The target is Maf-like protein.

Target sequence: MKILICCSKAFYEKIDFIKKELEEKGHSIILPNSYDNVGREQEMRELGRKEHADWKGQMFRESEEKIKETDALLVLNYEKNGKKNYLGGSTLLEMYDAFKLNKKIFMVNPVPENMLKDEILGLNPIIIENNLEMVK

Starting minibinder sequence: GYTMADLRATGAMIRELQRELRKAQVGEENTTSKKNLEEYRDDIEILRALLAILNDKYEEIQAYLAQ

Here is the predicted structure of the unmutated complex.
């Protein structure tokens, strides 16, 4: 199974352990676009608002192509800045792309409690509560 | 199926999120705090993502009601 890991940059330190566990179970892992260059977004912001927006659009197109080649997403929604089950905007759009492409979405923690909880639940995430055996 | 109440509720949520997005954008432009800047940027990304999804839902409901 080919699995794309999706999460805020705040959680990238958690990816190596999860990747190893899934690989030992026979999965192959695709990493986030920014995994090897977390500073790139700030560089683009420093160039200007248009440059940042254009780069962001490129990242969304690259993510969509990755998702087409993926069997499932694994979303890492840990706590960030006091917000439980944090989903960033980029992660949410990747979940939406996966939904439209009929890909499975696994999520490590419950959907965040916010006014759009019902809409996010409509993307049909499978909550695994850190049980990686539930990933297929 | 969808109803006119579903369309109005979705539209109201879109307008509320658009207002929140404008507030976050003003906050991003005016803040001198690195912590607050990060939070505004996070909020802006989330709000834009939610609006993209809700705009698609709004169009879906409109198409359903028009048939």
């Amino acid at each position: 199974m080919k699995i794309l890991i999706c999460c805020s940059k705040a959680f990238y330190e958690k990816i190596d352990f999860i990747k190893k566990e899934l690989e030992e179970k026979g999965h192959s892992i695709i990493l986030p676009n920014s995994y090897d260059n977390v500073g790139r977004e700030q560089e683009m912001r420093e160039l200007g608002r248009k440059e940042h927006a254009d780069w962001k659009g490129q990242m969304f197109r690259e993510s969509e192509e990755k998702i087409k080649e993926t069997d499932a997403l694994l979303v890492l929604n840990y706590e960030k800045n006091g917000k439980k089950n944090y989903l960033g905007g980029s992660t949410l759009l990747e979940m939406y792309d996966a939904f439209k492409l009929n890909k499975k979405i696994f999520m490590v923690n419950p959907v965040p409690e916010n006014m759009l909880k019902d809409e996010i639940l409509g993307l049909n995430p499978i909550i695994i509560e850190n049980n990686l055996e539930m990933v297929k | 199926g969808y109803t006119m109440a579903d369309l109005r509720a979705t539209g109201a949520m879109i307008r509320e999120l658009q207002r929140e997005l404008r507030k976050a954008q003003v906050g991003e432009e005016n803040t001198t705090s690195k912590k607050n800047l990060e939070e505004y940027r996070d909020d802006i990304e989330i709000l834009r993502a939610l609006l993209a999804i809700l705009n698609d839902k709004y169009e879906e409901i409109q198409a359903y009601l028009a048939q």

All structures and binding effects described here are computed, not measured, and may be mistaken.

The first candidate carries E45→R. In helix 2 of the binder, E45 forms a salt bridge with target K56 and lies near the like-charged target E41. Predicted binding is far weaker than for the starting design, which remains the baseline. The variant cannot be placed reliably on the target. Reversing the charge probably turns attraction to K56 into repulsion.

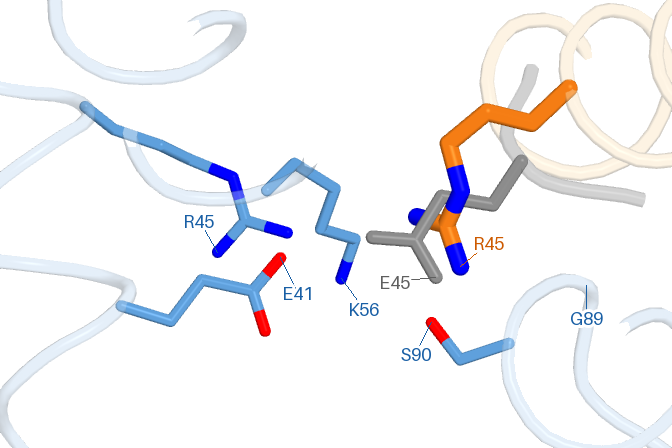
E45→R near target E41, R45, K56, G89 and S90, with the old side chain in gray, the new one in orange and target residues in blue. In every panel, a dashed line is a polar contact in that particular model; some don't hold up in repeat predictions, and the text doesn't count them.

A49→R and K57→Y are made together in helix 2. Binder A49 rests against target G89, L92 and L93, while K57 has no consistent partner. This candidate is a far poorer predicted binder and is dropped. Its binding geometry is uncertain. Arginine may not fit the space that alanine occupies, although the effects of the two replacements cannot be separated.

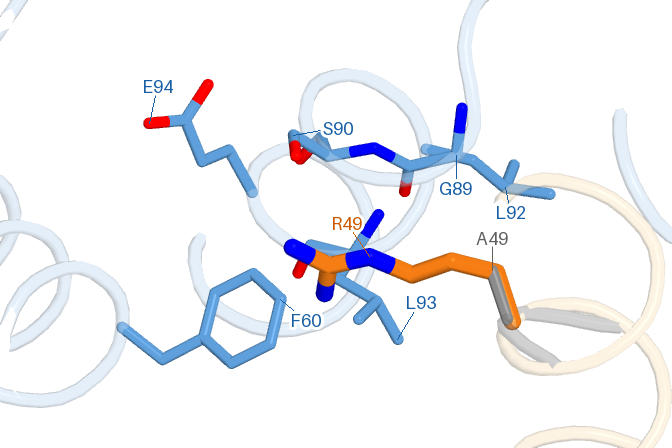
A49→R, laid onto the earlier design's pose, with target F60, G89, S90, L92, L93 and E94.

The next candidate combines L17→I in helix 1 with D42→I in helix 2. Binder L17 contacts target M115, and D42 pairs with target K80 while lying against target Y86. The combination is far inferior by the score, so the baseline stands. No dependable pose emerges to show whether the lost charge, the β-branched side chains or both are responsible.

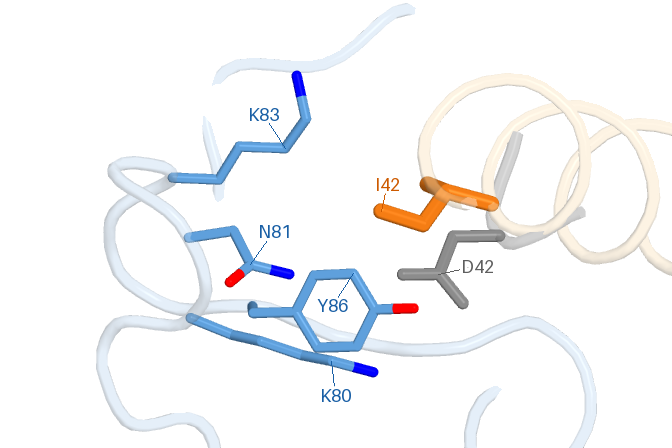
D42→I with target K80, N81, K83 and Y86.

A52→V alters a helix 2 residue that only grazes target L93. The replacement is predicted to stabilize the complex and enters the baseline. V52 now packs against L93, while binder I53 loses contact with target L92. The added methyl groups likely help by covering hydrophobic surface that alanine can hardly reach.

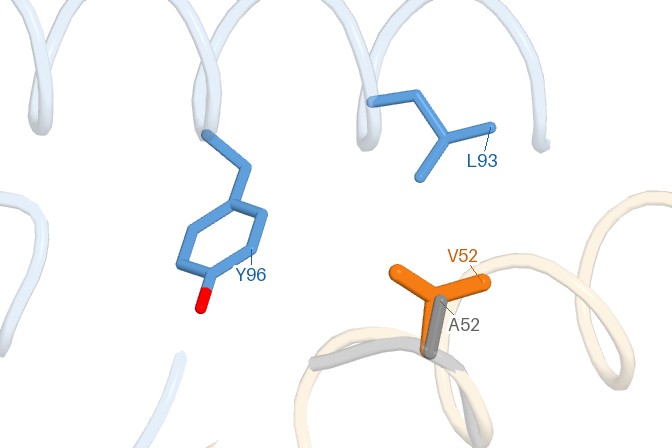
A52→V with target L93 and Y96.

On this baseline, A49→Q changes the binder alanine that sits against target G89, L92 and L93. Predicted binding is much weaker, and alanine is retained. The variant has no well-defined position on the target. Because this replacement is made alone, it supports the inference that the site lacks room for a long polar side chain, whether glutamine or arginine.

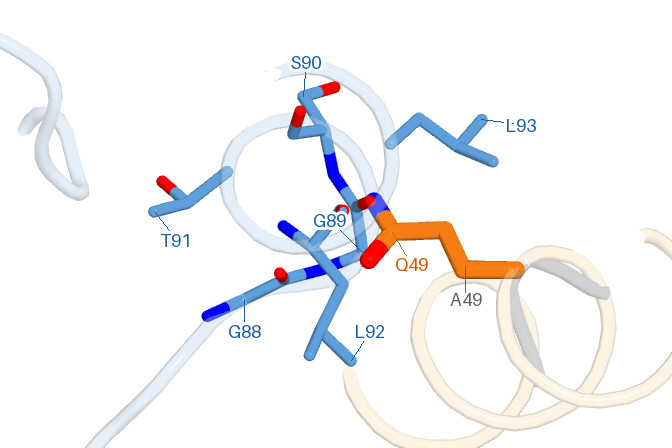
A49→Q, superimposed on the earlier design's pose, with target G88, G89, S90, T91, L92 and L93.

In helix 1, M13→K replaces a methionine that touches target L116. The candidate is a better predicted binder and becomes the baseline, which now holds K13 and V52. K13 forms a salt bridge with target E119. Elsewhere, binder V52 gains contact with target Y96, and binder L54 with E119. Lysine plausibly suits this position because its flexible chain brings a positive charge to an acidic part of the target.

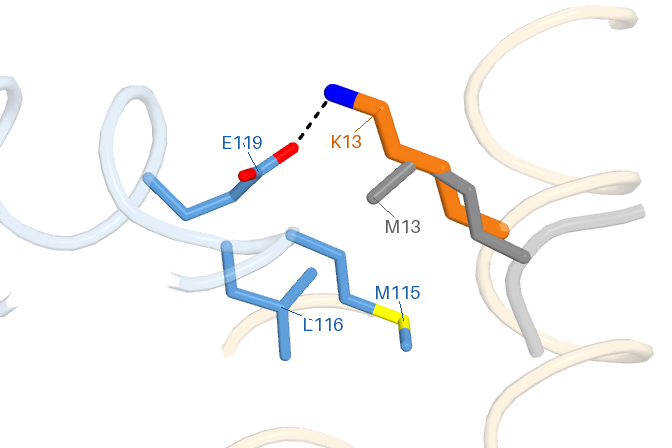
M13→K with target M115, L116 and E119.

R48→S shortens a helix 2 residue that makes no lasting contact with the target. Predicted binding is essentially unchanged, and the replacement is not carried forward. S48 also lacks a partner. Binder E38 gains a salt bridge with target K80 and V52 loses its contact with target Y96, but position 48 itself appears to contribute little.

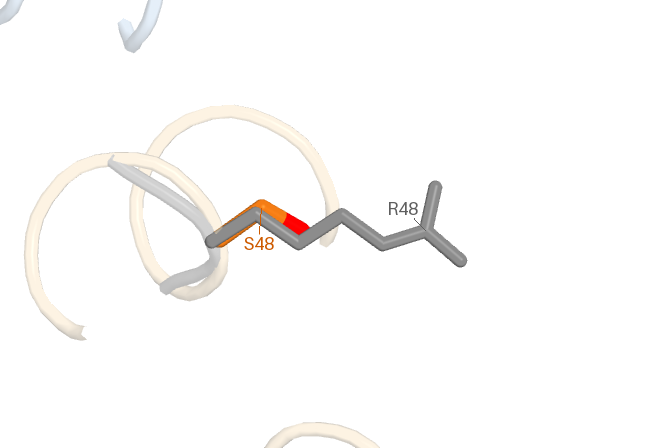
R48→S, with no target residue close enough to be drawn.

L17→A and E59→A are introduced together. In the baseline, binder L17 lies against target M115 and L116, whereas E59 in helix 2 does not steadily engage the target. The pair is superior by the score, and both alanines join K13 and V52 in the baseline. A17 only brushes M115, and A59 still has no partner. Binder K13 gains a salt bridge with target D118, binder I46 and L47 reach L116 and M115 respectively, and binder L50 loses contact with target L92. A smaller residue at position 17 may let its neighbors settle closer to the target, but neither replacement is tested alone.

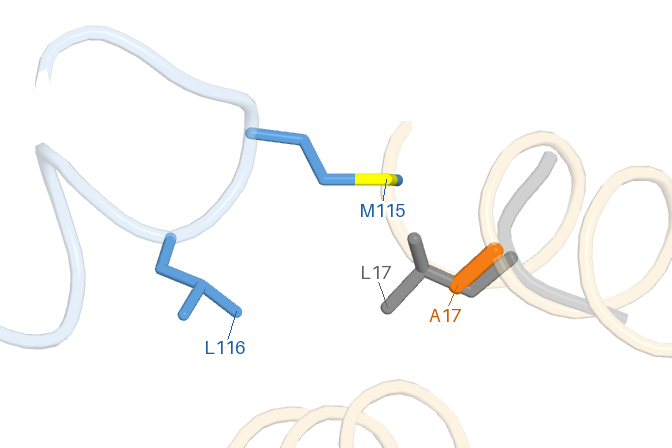
L17→A with target M115 and L116.

D43→S replaces a helix 2 aspartate that forms a salt bridge with target K83. The candidate is a comparable predicted binder, and the baseline keeps D43. Serine makes no persistent contact in its place. The ion pair seems to add little, as is common when water competes for charged groups at a protein surface.

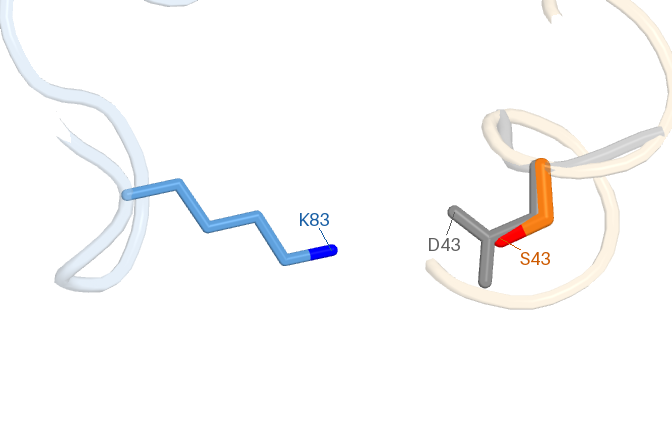
D43→S with target K83.

R41→Q changes a helix 2 arginine that lies against target R45, placing positive charges close together. Predicted binding stays about level, so the replacement is not adopted. Q41 preserves the contact with R45 without the like charge, which suggests that the original repulsion costs little.

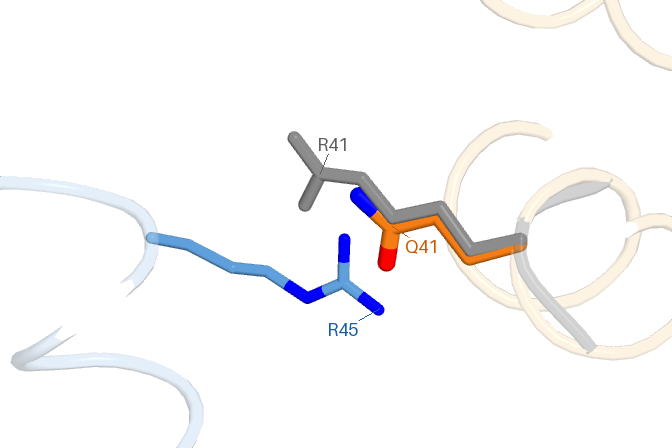
R41→Q with target R45.

Further along helix 2, I53→D replaces a residue that in the current baseline contacts target L92, Y96 and E119. It is predicted to destabilize the complex greatly and is discarded. D53 touches only E119, bringing negative charges together. The loss of hydrophobic packing against L92 and Y96 and the new repulsion probably both contribute.

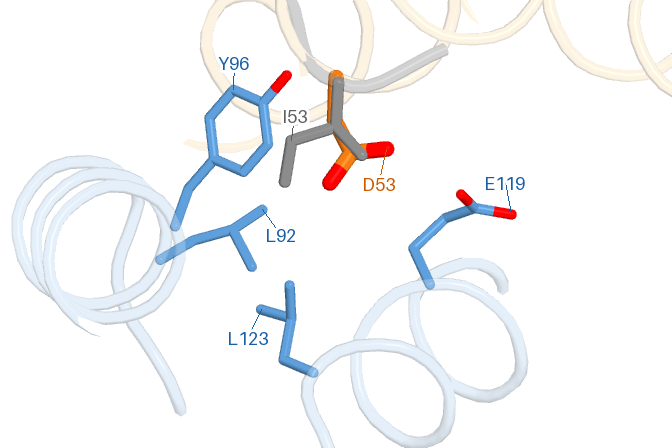
I53→D with target L92, Y96, E119 and L123.

D42→W and L50→Y place two aromatic residues in helix 2. Binder D42 pairs with target K80, and L50 sits against target M115, L116 and E119. This candidate is a poorer predicted binder, and the baseline is kept. W42 lies against target K80 and N81. Y50 retains the leucine's partners and adds hydrogen bonds to E119 and the backbone of M115, while binder L47 loses contact with M115. The new bonds may not repay the cost of fitting larger rings and burying a hydroxyl group, though the decline cannot be assigned to either replacement.

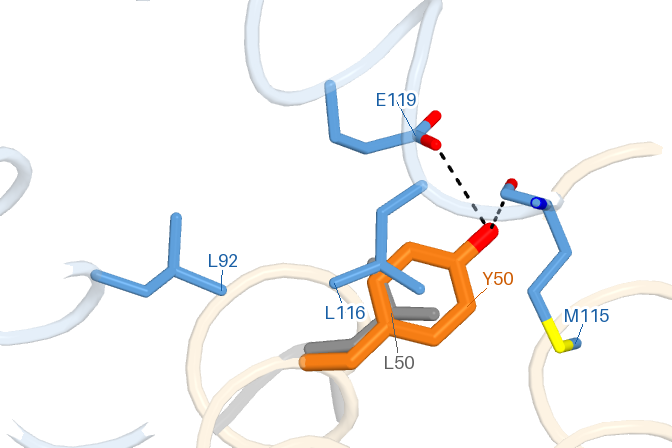
L50→Y with target L92, M115, L116 and E119.

Another helix 2 candidate combines I46→N with I53→W. Binder I46 contacts target Y86, G88 and L116, and I53 contacts target L92, Y96 and E119. Predicted binding is far weaker, and neither replacement is kept. N46 forms a hydrogen bond to the backbone of target G89 but gives up Y86, and W53 gives up L92. The salt bridges from binder K13 to target E119 and from binder D43 to target K83 disappear, and binder E45 is no longer near target E41. A polar residue at 46, a bulky ring at 53 or both may shift how the binder sits.

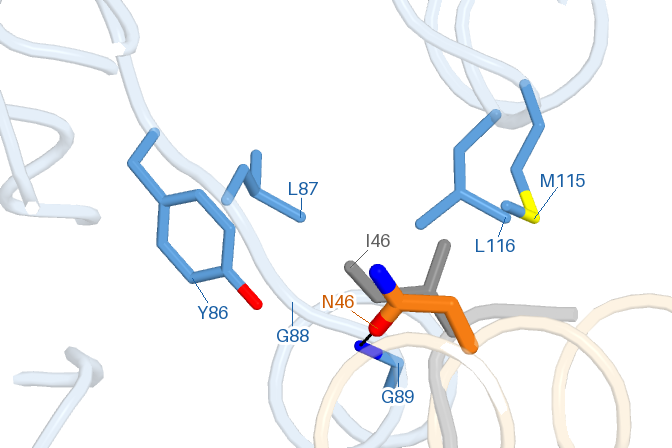
I46→N with target Y86, L87, G88, G89, M115 and L116.

I53→M is made alone, at the binder isoleucine that meets target L92, Y96 and E119. The result is about equal by the score, and isoleucine stays in the baseline. M53 keeps those partners and also reaches target L123, while binder K57 loses a salt bridge with E119. A flexible hydrophobic chain apparently serves about as well as isoleucine here, in contrast to aspartate.

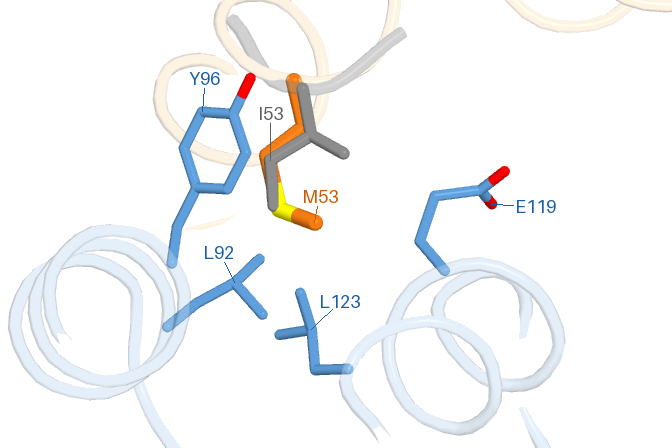
I53→M with target L92, Y96, E119 and L123.

D42→T replaces the binder aspartate that pairs with target K80. The predicted stability of the complex hardly changes, and the baseline is unaltered. T42 makes only glancing contact with target Y86, and binder E45 gains a salt bridge with target R45. Either the pairing with K80 is of little value or the new one compensates for it.

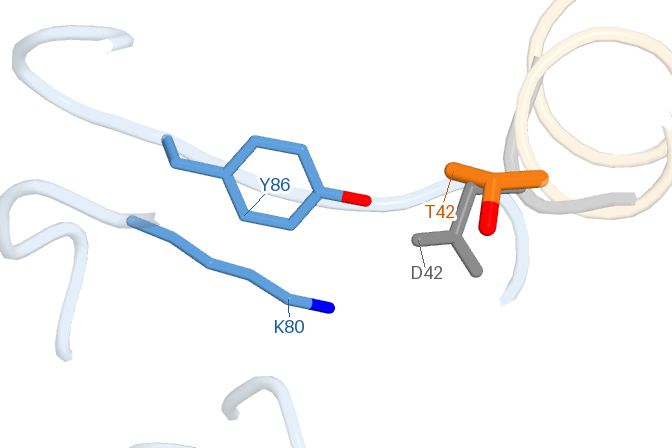
D42→T with target K80 and Y86.

D42→A and D56→A remove two carboxylates from helix 2. Binder D42 forms the salt bridge with target K80, and D56 both lies against target Y96 and hydrogen bonds to it. Predicted binding is similar to that of the baseline, which is retained. A42 and A56 only skim target Y86 and Y96, respectively. Unless the replacements offset each other, neither polar interaction seems essential. Together with D42→T, this suggests that loss of the charge at 42 does not by itself explain the earlier candidates containing I42 or W42.

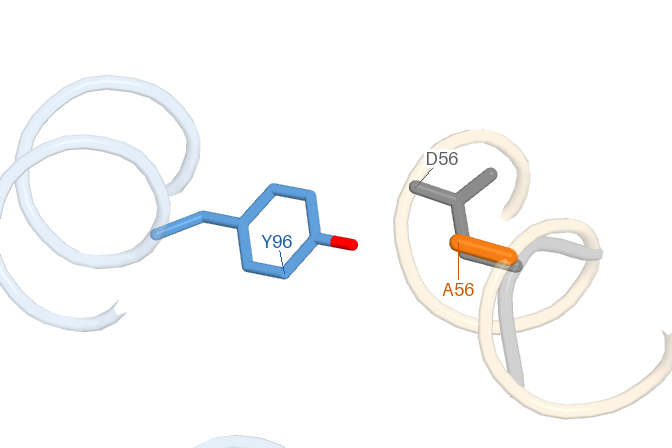
D56→A with target Y96.

The best design in the series carries M13→K, L17→A, A52→V and E59→A. It is a far better predicted binder than the starting design, and its interface is modelled with confidence.

Final sequence: GYTMADLRATGAKIREAQRELRKAQVGEENTTSKKNLEEYRDDIEILRALLVILNDKYAEIQAYLAQ

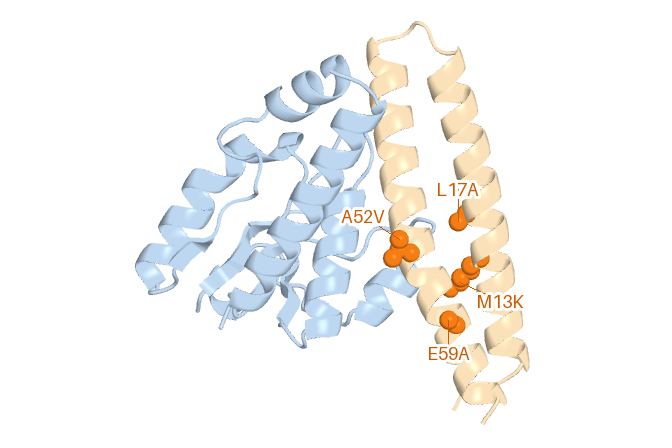
The whole final complex, with the target in pale blue, the binder in pale orange and the side chains that differ from the start as orange spheres.

Against this target, the predictions favor a binder whose helix 2 presents a closely fitted hydrophobic face. Binder I46 covers target Y86, G88 and L116, A49 sits against target G89, L92 and L93, and L47 and L50 meet the region around target M115. Position 49 is best kept small, while position 52 does better with valine than with alanine beside target L93 and Y96. Position 53 suits a medium-sized hydrophobic residue, either isoleucine or methionine, against target L92 and Y96.

Around this face, the predictions favor lysine at binder position 13, opposite target D118 and E119, and glutamate over arginine at position 45, opposite target K56. Alanines at binder positions 17 and 59 are favored as a pair. The original charged side chains at 41, 42, 43, 48 and 56 appear dispensable, since each can give way to a smaller or similar-sized neutral residue with little predicted effect.

The changes to avoid in the binder are a long polar side chain at 49, a negative charge at 53 and a charge reversal at 45. The combinations I17 with I42, W42 with Y50, and N46 with W53 are also disfavored, although their members are not tested separately. The latter two add hydrogen bonds yet weaken predicted binding, so the predictions favor preserving the fit of the hydrophobic face over adding polar contacts within it.